# Replacements in a minibinder against a BolA family regulator

The target is a BolA family transcriptional regulator from unclassified Pelagibacteraceae.

Target sequence: MINCMNLEKIKNLLINISQFEIIKIIDNSSSHASHKGVQGLLNNLTHVEIHVKNPNNLNRLDIHRQIYNNLNSEIELGLHSIEIKILKN

Starting binder sequence: LEVLLIREGGRLRLIIIVDGDDDVINWFNFRKLPSSDGYILSGPVSKTFSKEKLRDELRRTLDENGFRYDVSVTDKDDDRLYIDVRATPKNQ

The two are predicted to dock like this:
Amino acid sequence: MINCMNLEKIKNLLINISQFEIIKIIDNSSSHASHKGVQGLLNNLTHVEIHVKNPNNLNRLDIHRQIYNNLNSEIELGLHSIEIKILKN
Amino acid sequence: LEVLLIREGGRLRLIIIVDGDDDVINWFNFRKLPSSDGYILSGPVSKTFSKEKLRDELRRTLDENGFRYDVSVTDKDDDRLYIDVRATPKNQ
């Protein structure tokens, strides 16, 4: 499976964010690709879940906008569901 | 629970903000239906509110932003609800 490549791609796109902490990135894209056999290096990232910590107390929509802006290239390629969980511990 | 619609450059986006033990933000991009004025989306949302509250808030937000709607909220699993949303502009 190519989930490792999708996770590394997302990590690299978010690496310049310094105002909040990225704790975990999960690729929740559908399993549709596994029924079609080998996908190779396909960019079928459609659904992502990101866990963050907010030590600087940024507005929640600012966190969302920073993540959205950095993932814009993937949004243009098919990413259409982003879940952001802001951890309180 | 807060639901927002954002129109930007011909795109329609839905943001669902849920307060709880952790705060959760779900962002969705609607897809435009090729044969109508309608927009559709479907996907999971973290389960921290009743299905009825999420459904009603989705309906209210769509209505206030000038859309007729079809909204369905169902259980997906222990941690998630699943939403199906169709939005059609009222201007016809």

All structures and outcomes here were computed, and none was confirmed by experiment.

1. The R80->L mutant was predicted to be less able to bind the target than the starting design, which served as the template. R80, on the binder's sixth strand, had formed a salt bridge with target E49, whereas leucine made no lasting contact. Losing the positive charge opposite an acidic residue probably accounted for the decline, and the arginine stayed.

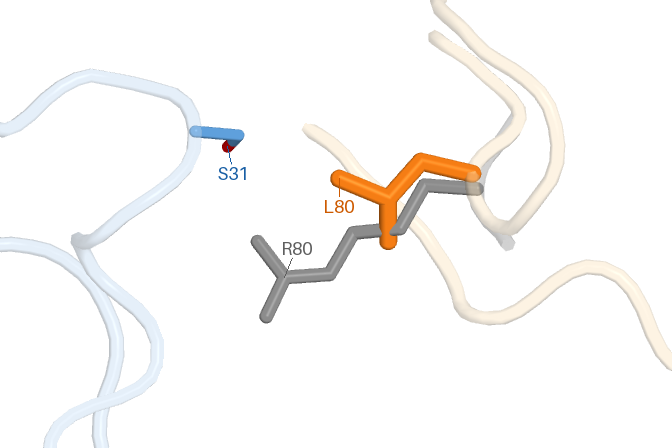
R80->L near target S31, with the old binder laid onto the new pose, the old side chain in gray, the new one in orange and target residues in blue. Dashes in these pictures mark polar contacts in a single prediction; some don't hold up in repeat predictions, and the text doesn't count them.

2. With D22->L, affinity was expected to fall below the template's. D22, in the loop before the binder's third strand, had rested against target K85 and L87 and hydrogen bonded to the backbone of K88. Leucine cannot make that side-chain bond, which may have mattered, but the mutant could not be placed reliably on the target, so its contacts were unknown. D22 was retained.

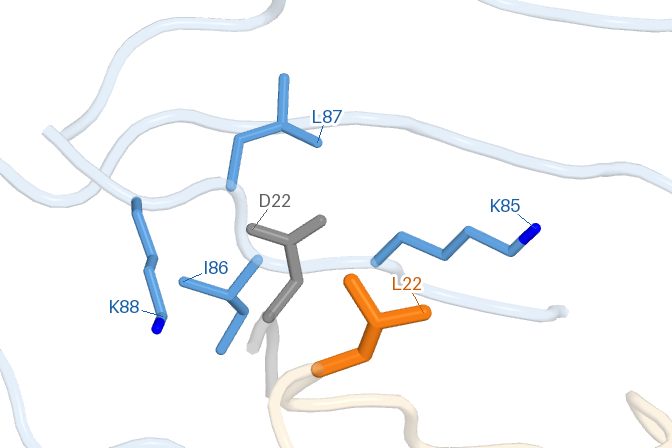
D22->L with target K85, I86, L87 and K88.

3. Under I25->D and R31->L together, modelled binding was worse, and the template stood. Binder I25, on the third strand, had packed against target R60 and paired its backbone with I84, while binder R31, in a loop, had no regular contact. No trustworthy pose emerged for the mutant. Aspartate is a poor strand former and a poor substitute for hydrophobic packing, which made it the likelier culprit, although neither replacement was tried alone.

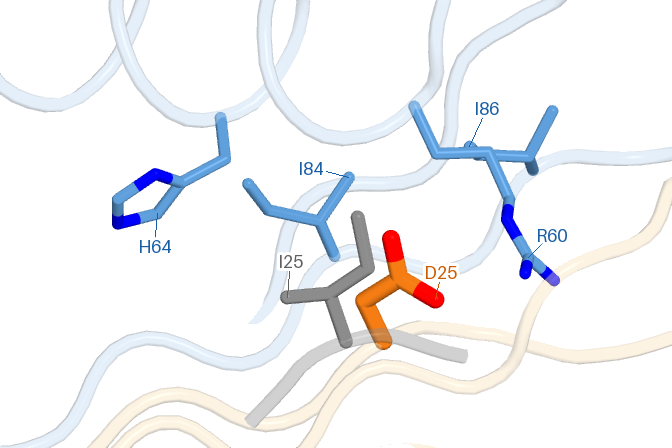
I25->D, laid onto the earlier design's pose, with target R60, H64, I84 and I86.

4. When N26->H and F49->V were introduced, predicted binding improved, and this mutant became the template. On the binder's third strand, histidine still lay against target E83 but lacked the asparagine's hydrogen bond to it. Binder position 49, in a loop, made no persistent contact before or after. Elsewhere, binder E2 gained a salt bridge with target R60, and binder G20 lost a backbone hydrogen bond to target K88. These exchanges did not clearly explain the gain, and neither replacement could be credited separately.

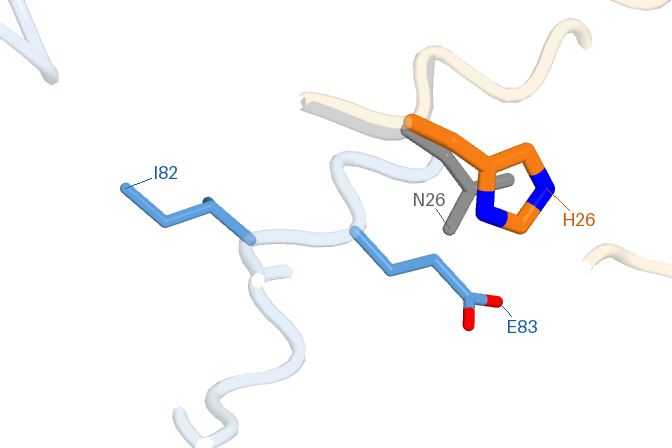
N26->H with target I82 and E83.

5. R80->K produced about the same computed binding as the template, which was kept. In this template, binder R80 formed salt bridges with both E49 and E83 of the target, and lysine held on to E83 alone. Set beside the leucine mutant, this suggested that a positive charge near the acidic patch mattered more than which basic side chain supplied it.

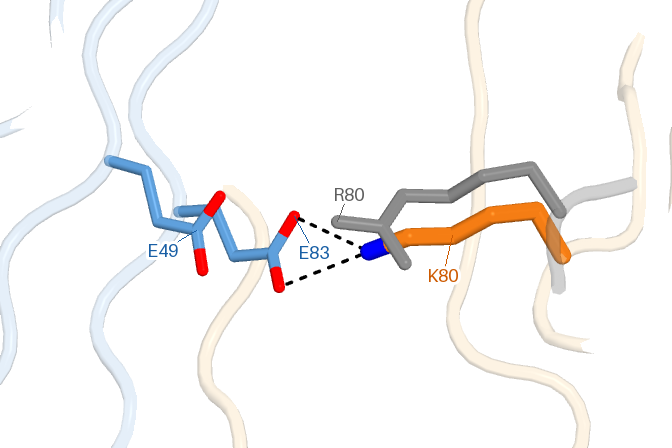
R80->K with target E49 and E83.

6. After D22->Y, the modelled interface was plausibly less stable, so the replacement was dropped. Tyrosine still touched target K85 but gave up the aspartate's packing on L87 and its hydrogen bond to the K88 backbone. Both leucine and tyrosine had now fared worse in this binder loop, suggesting that a small, polar, negatively charged side chain suited the lysine-bearing end of the target's strand.

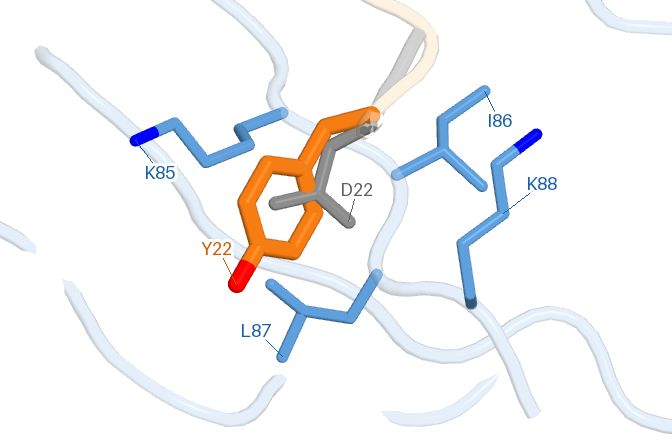
D22->Y with target K85, I86, L87 and K88.

7. The L4->M mutant was predicted to bind about as well as the template, which stayed in place. On the binder's first strand, methionine leaned on the target's helical L61 just as leucine had, so either hydrophobic side chain seemed adequate. Binder G20 recovered its backbone bond to target K88, while binder W27 lost touch with target H80 and S81, with no evident net effect.

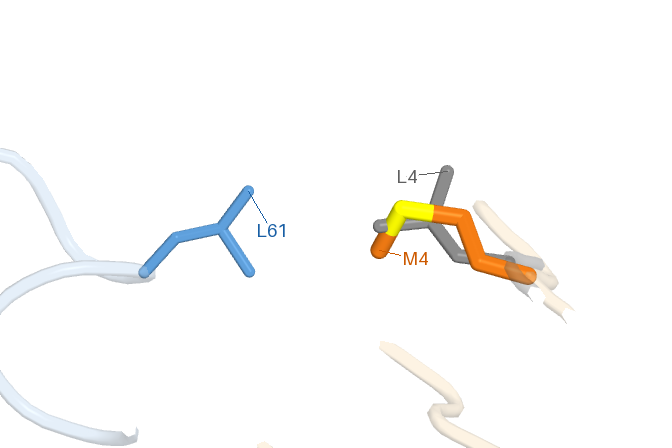
L4->M with target L61.

8. With I25->M, affinity was expected to decrease. In the template, binder I25 sat between the target's helix and strand, touching R60, H64, I84 and I86. Methionine kept the backbone pairing with I84 and most of the packing, but lost H64. Being hydrophobic was apparently not enough: isoleucine's branched, strand-favoring shape probably fitted better than a flexible, unbranched chain. I25 was retained.

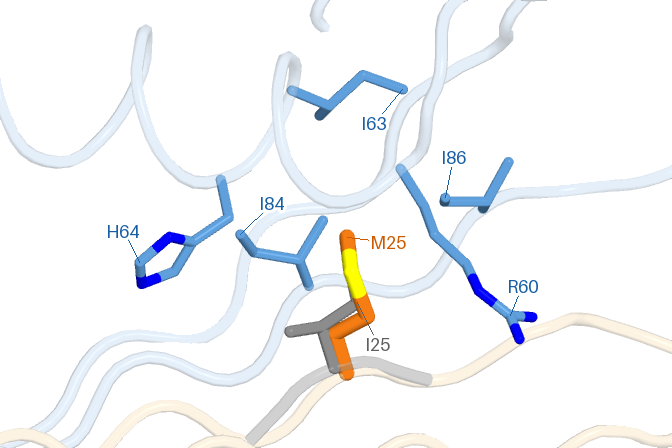
I25->M with target R60, I63, H64, I84 and I86.

9. Under W27->I, predicted binding was far better, and the mutant became the new template. The tryptophan, on the binder's third strand, had spread across target H64, Y68, I75, H80, S81 and I82. Isoleucine touched only H64, Y68 and I82, and kept the backbone pairing with I82. Meanwhile, binder R13 gained a hydrogen bond to target H64, binder I25 reached target I63, and binder N29 bonded to the backbone of target L79, although binder R80 lost its bridge to target E49. The smaller side chain may have let its neighbors settle closer, so touching more residues had not meant fitting better.

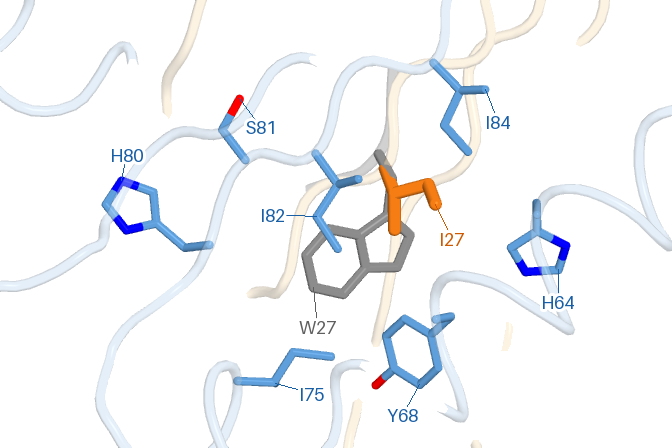
W27->I with target H64, Y68, I75, H80, S81, I82 and I84.

10. When I25->T was introduced, computed binding was greatly weakened, and the template was kept. Threonine preserved the backbone pairing with target I84 and both touched and hydrogen bonded to H64, but it lost the packing on R60, I63, I84 and I86. Binder L4 also left target L61, and binder R11 left target Y68 and I75. Threonine branches like isoleucine but is smaller and polar, and its hydrogen bond apparently could not repay the lost hydrophobic contact.

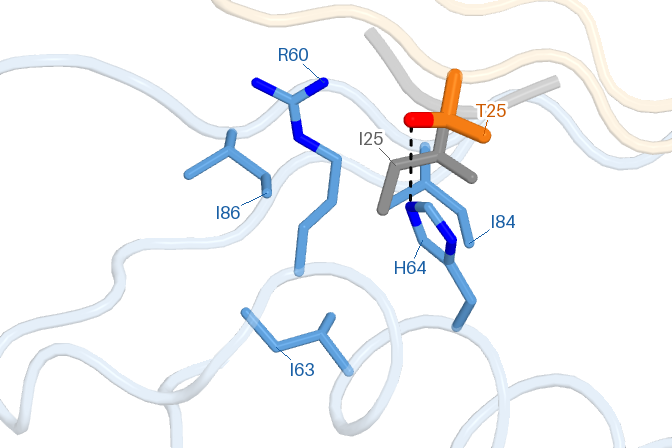
I25->T with target R60, I63, H64, I84 and I86.

11. I27->T with N29->P produced predicted binding roughly equivalent to the template's, and neither was carried forward. Threonine traded packing on target I82 for a hydrogen bond to H64. Further along the binder's third strand, proline, which has no backbone NH, lost the asparagine's pairing with target H80 and its bonds to Y68 and the L79 backbone. It still packed on H80, however, and newly reached I75. The level outcome could have hidden opposing effects.

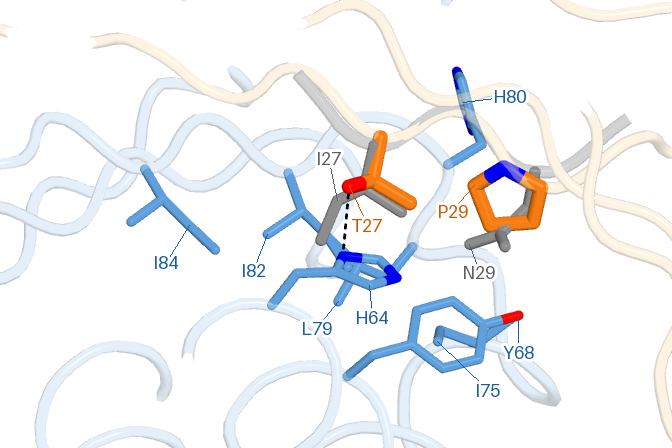
I27->T and N29->P with target H64, Y68, I75, L79, H80, I82 and I84.

12. After D23->E, the modelled interface was plausibly as stable as before, and the template did not change. At the start of the binder's third strand, glutamate kept the salt bridge with target R60 and the backbone pairing with I86, though it no longer packed on I86. The negative charge seemed to count for more than the length of the side chain.

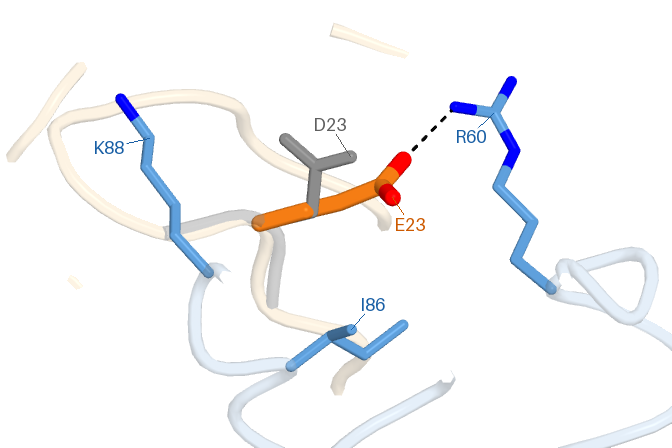
D23->E with target R60, I86 and K88.

13. The mutant carrying R13->Q and I25->Y was predicted to be far less able to bind, and it was set aside. On the binder's second strand, glutamine stayed against target Y68 and escaped the arginine's like-charge approach to R65, but lost the hydrogen bond to H64. Tyrosine kept the backbone pairing and its packing on target R60 and I86, but no longer packed on I63, H64 or I84. Binder D23 also lost its bridge to target R60. The ring may have been too bulky for the site, though the two replacements could not be judged separately.

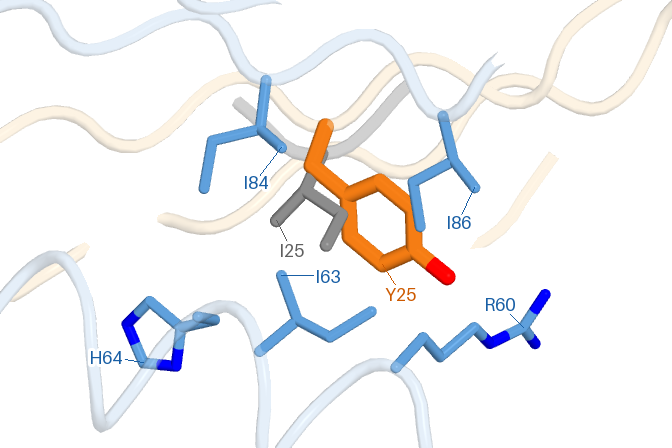
I25->Y with target R60, I63, H64, I84 and I86.

14. With I27->T alone, affinity was expected to decrease, so I27 stayed. Threonine again hydrogen bonded to target H64 and lost the packing on I82, while binder R13 lost its own bond to H64 and binder I25 slipped off target I63. A polar group here seemed a poor trade for nonpolar contact. Since the same replacement had been neutral alongside N29->P, the proline had probably made up the difference, perhaps by reaching target I75.

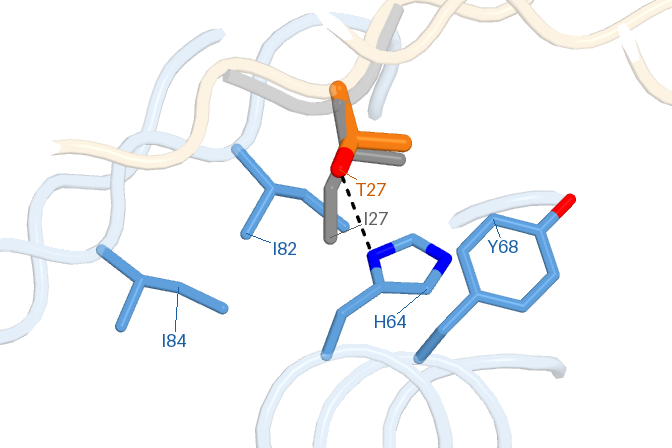
I27->T with target H64, Y68, I82 and I84.

15. Under N29->E, predicted binding was better, and this mutant became the template. Glutamate kept the hydrogen bond to target Y68 and both the packing and backbone pairing with H80. It gave up the bond to the L79 backbone but packed on I75, which binder R11 stopped touching. As with proline, reaching I75 from this position may have helped, and glutamate did so without sacrificing the strand pairing.

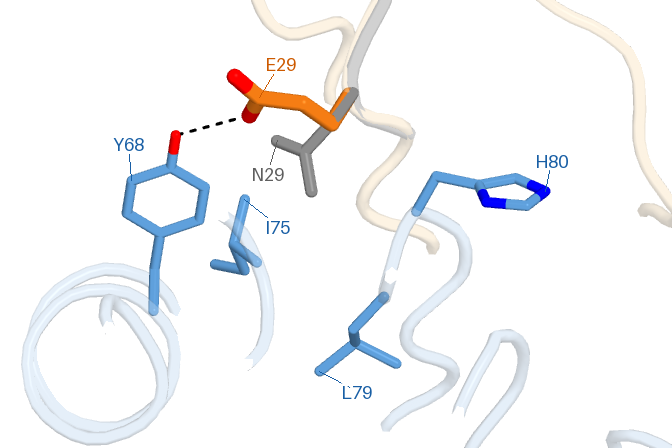
N29->E with target Y68, I75, L79 and H80.

16. When L4->I and F28->L were introduced, computed binding was essentially unchanged, and the template was kept. Isoleucine on the binder's first strand still met target L61, and leucine on its third strand still met target S81. With both contacts preserved, neither site appeared to demand one exact hydrophobic shape, although the replacements were only tried together.

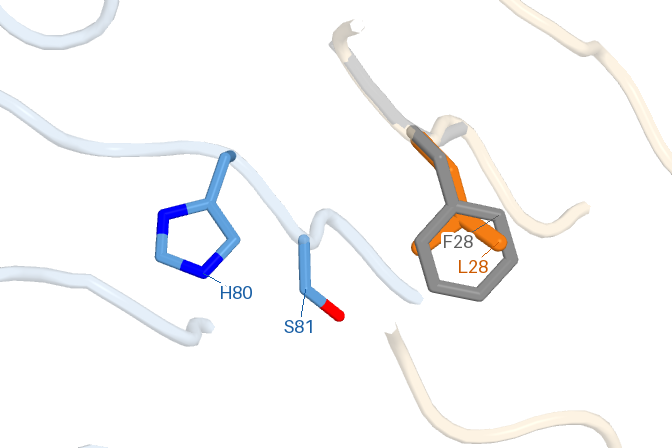
F28->L with target H80 and S81.

The best design overall was mutant 15, which carried N26->H, W27->I, N29->E and F49->V. It was predicted to bind far better than the starting design, with a confidently modelled interface.

Final binder sequence: LEVLLIREGGRLRLIIIVDGDDDVIHIFEFRKLPSSDGYILSGPVSKTVSKEKLRDELRRTLDENGFRYDVSVTDKDDDRLYIDVRATPKNQ

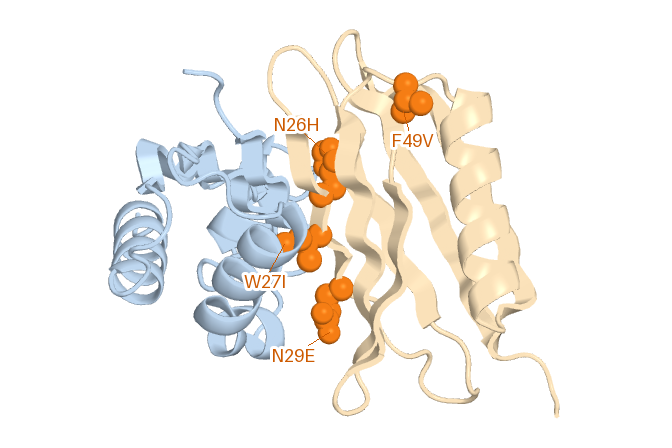
The whole final complex, with the target in pale blue, the binder in pale orange and the side chains that differ from the start as orange spheres.

For this target, the predictions favored a binder strand whose positions 23, 25, 27 and 29 paired backbone to backbone with target I86, I84, I82 and H80. Isoleucine did best at binder positions 25 and 27, packing between that target strand and the helix bearing R60, I63, H64 and Y68. Glutamate was favored at binder position 29, where it reached target I75 and bonded to Y68.

Around this core, the predictions favored aspartate at binder position 22, an acidic residue at 23 facing target R60, and a basic one at 80 facing target E83. Binder position 4 accepted several aliphatic side chains against target L61.

The choices to avoid were tryptophan at binder position 27, threonine at 25 or on its own at 27, methionine at 25, leucine or tyrosine at 22, and leucine at 80. Aspartate and tyrosine at 25 also looked unfavorable, though each was seen only alongside another replacement. In the core, well-fitted hydrophobic side chains were predicted to serve better than extra bulk or an added hydrogen bond.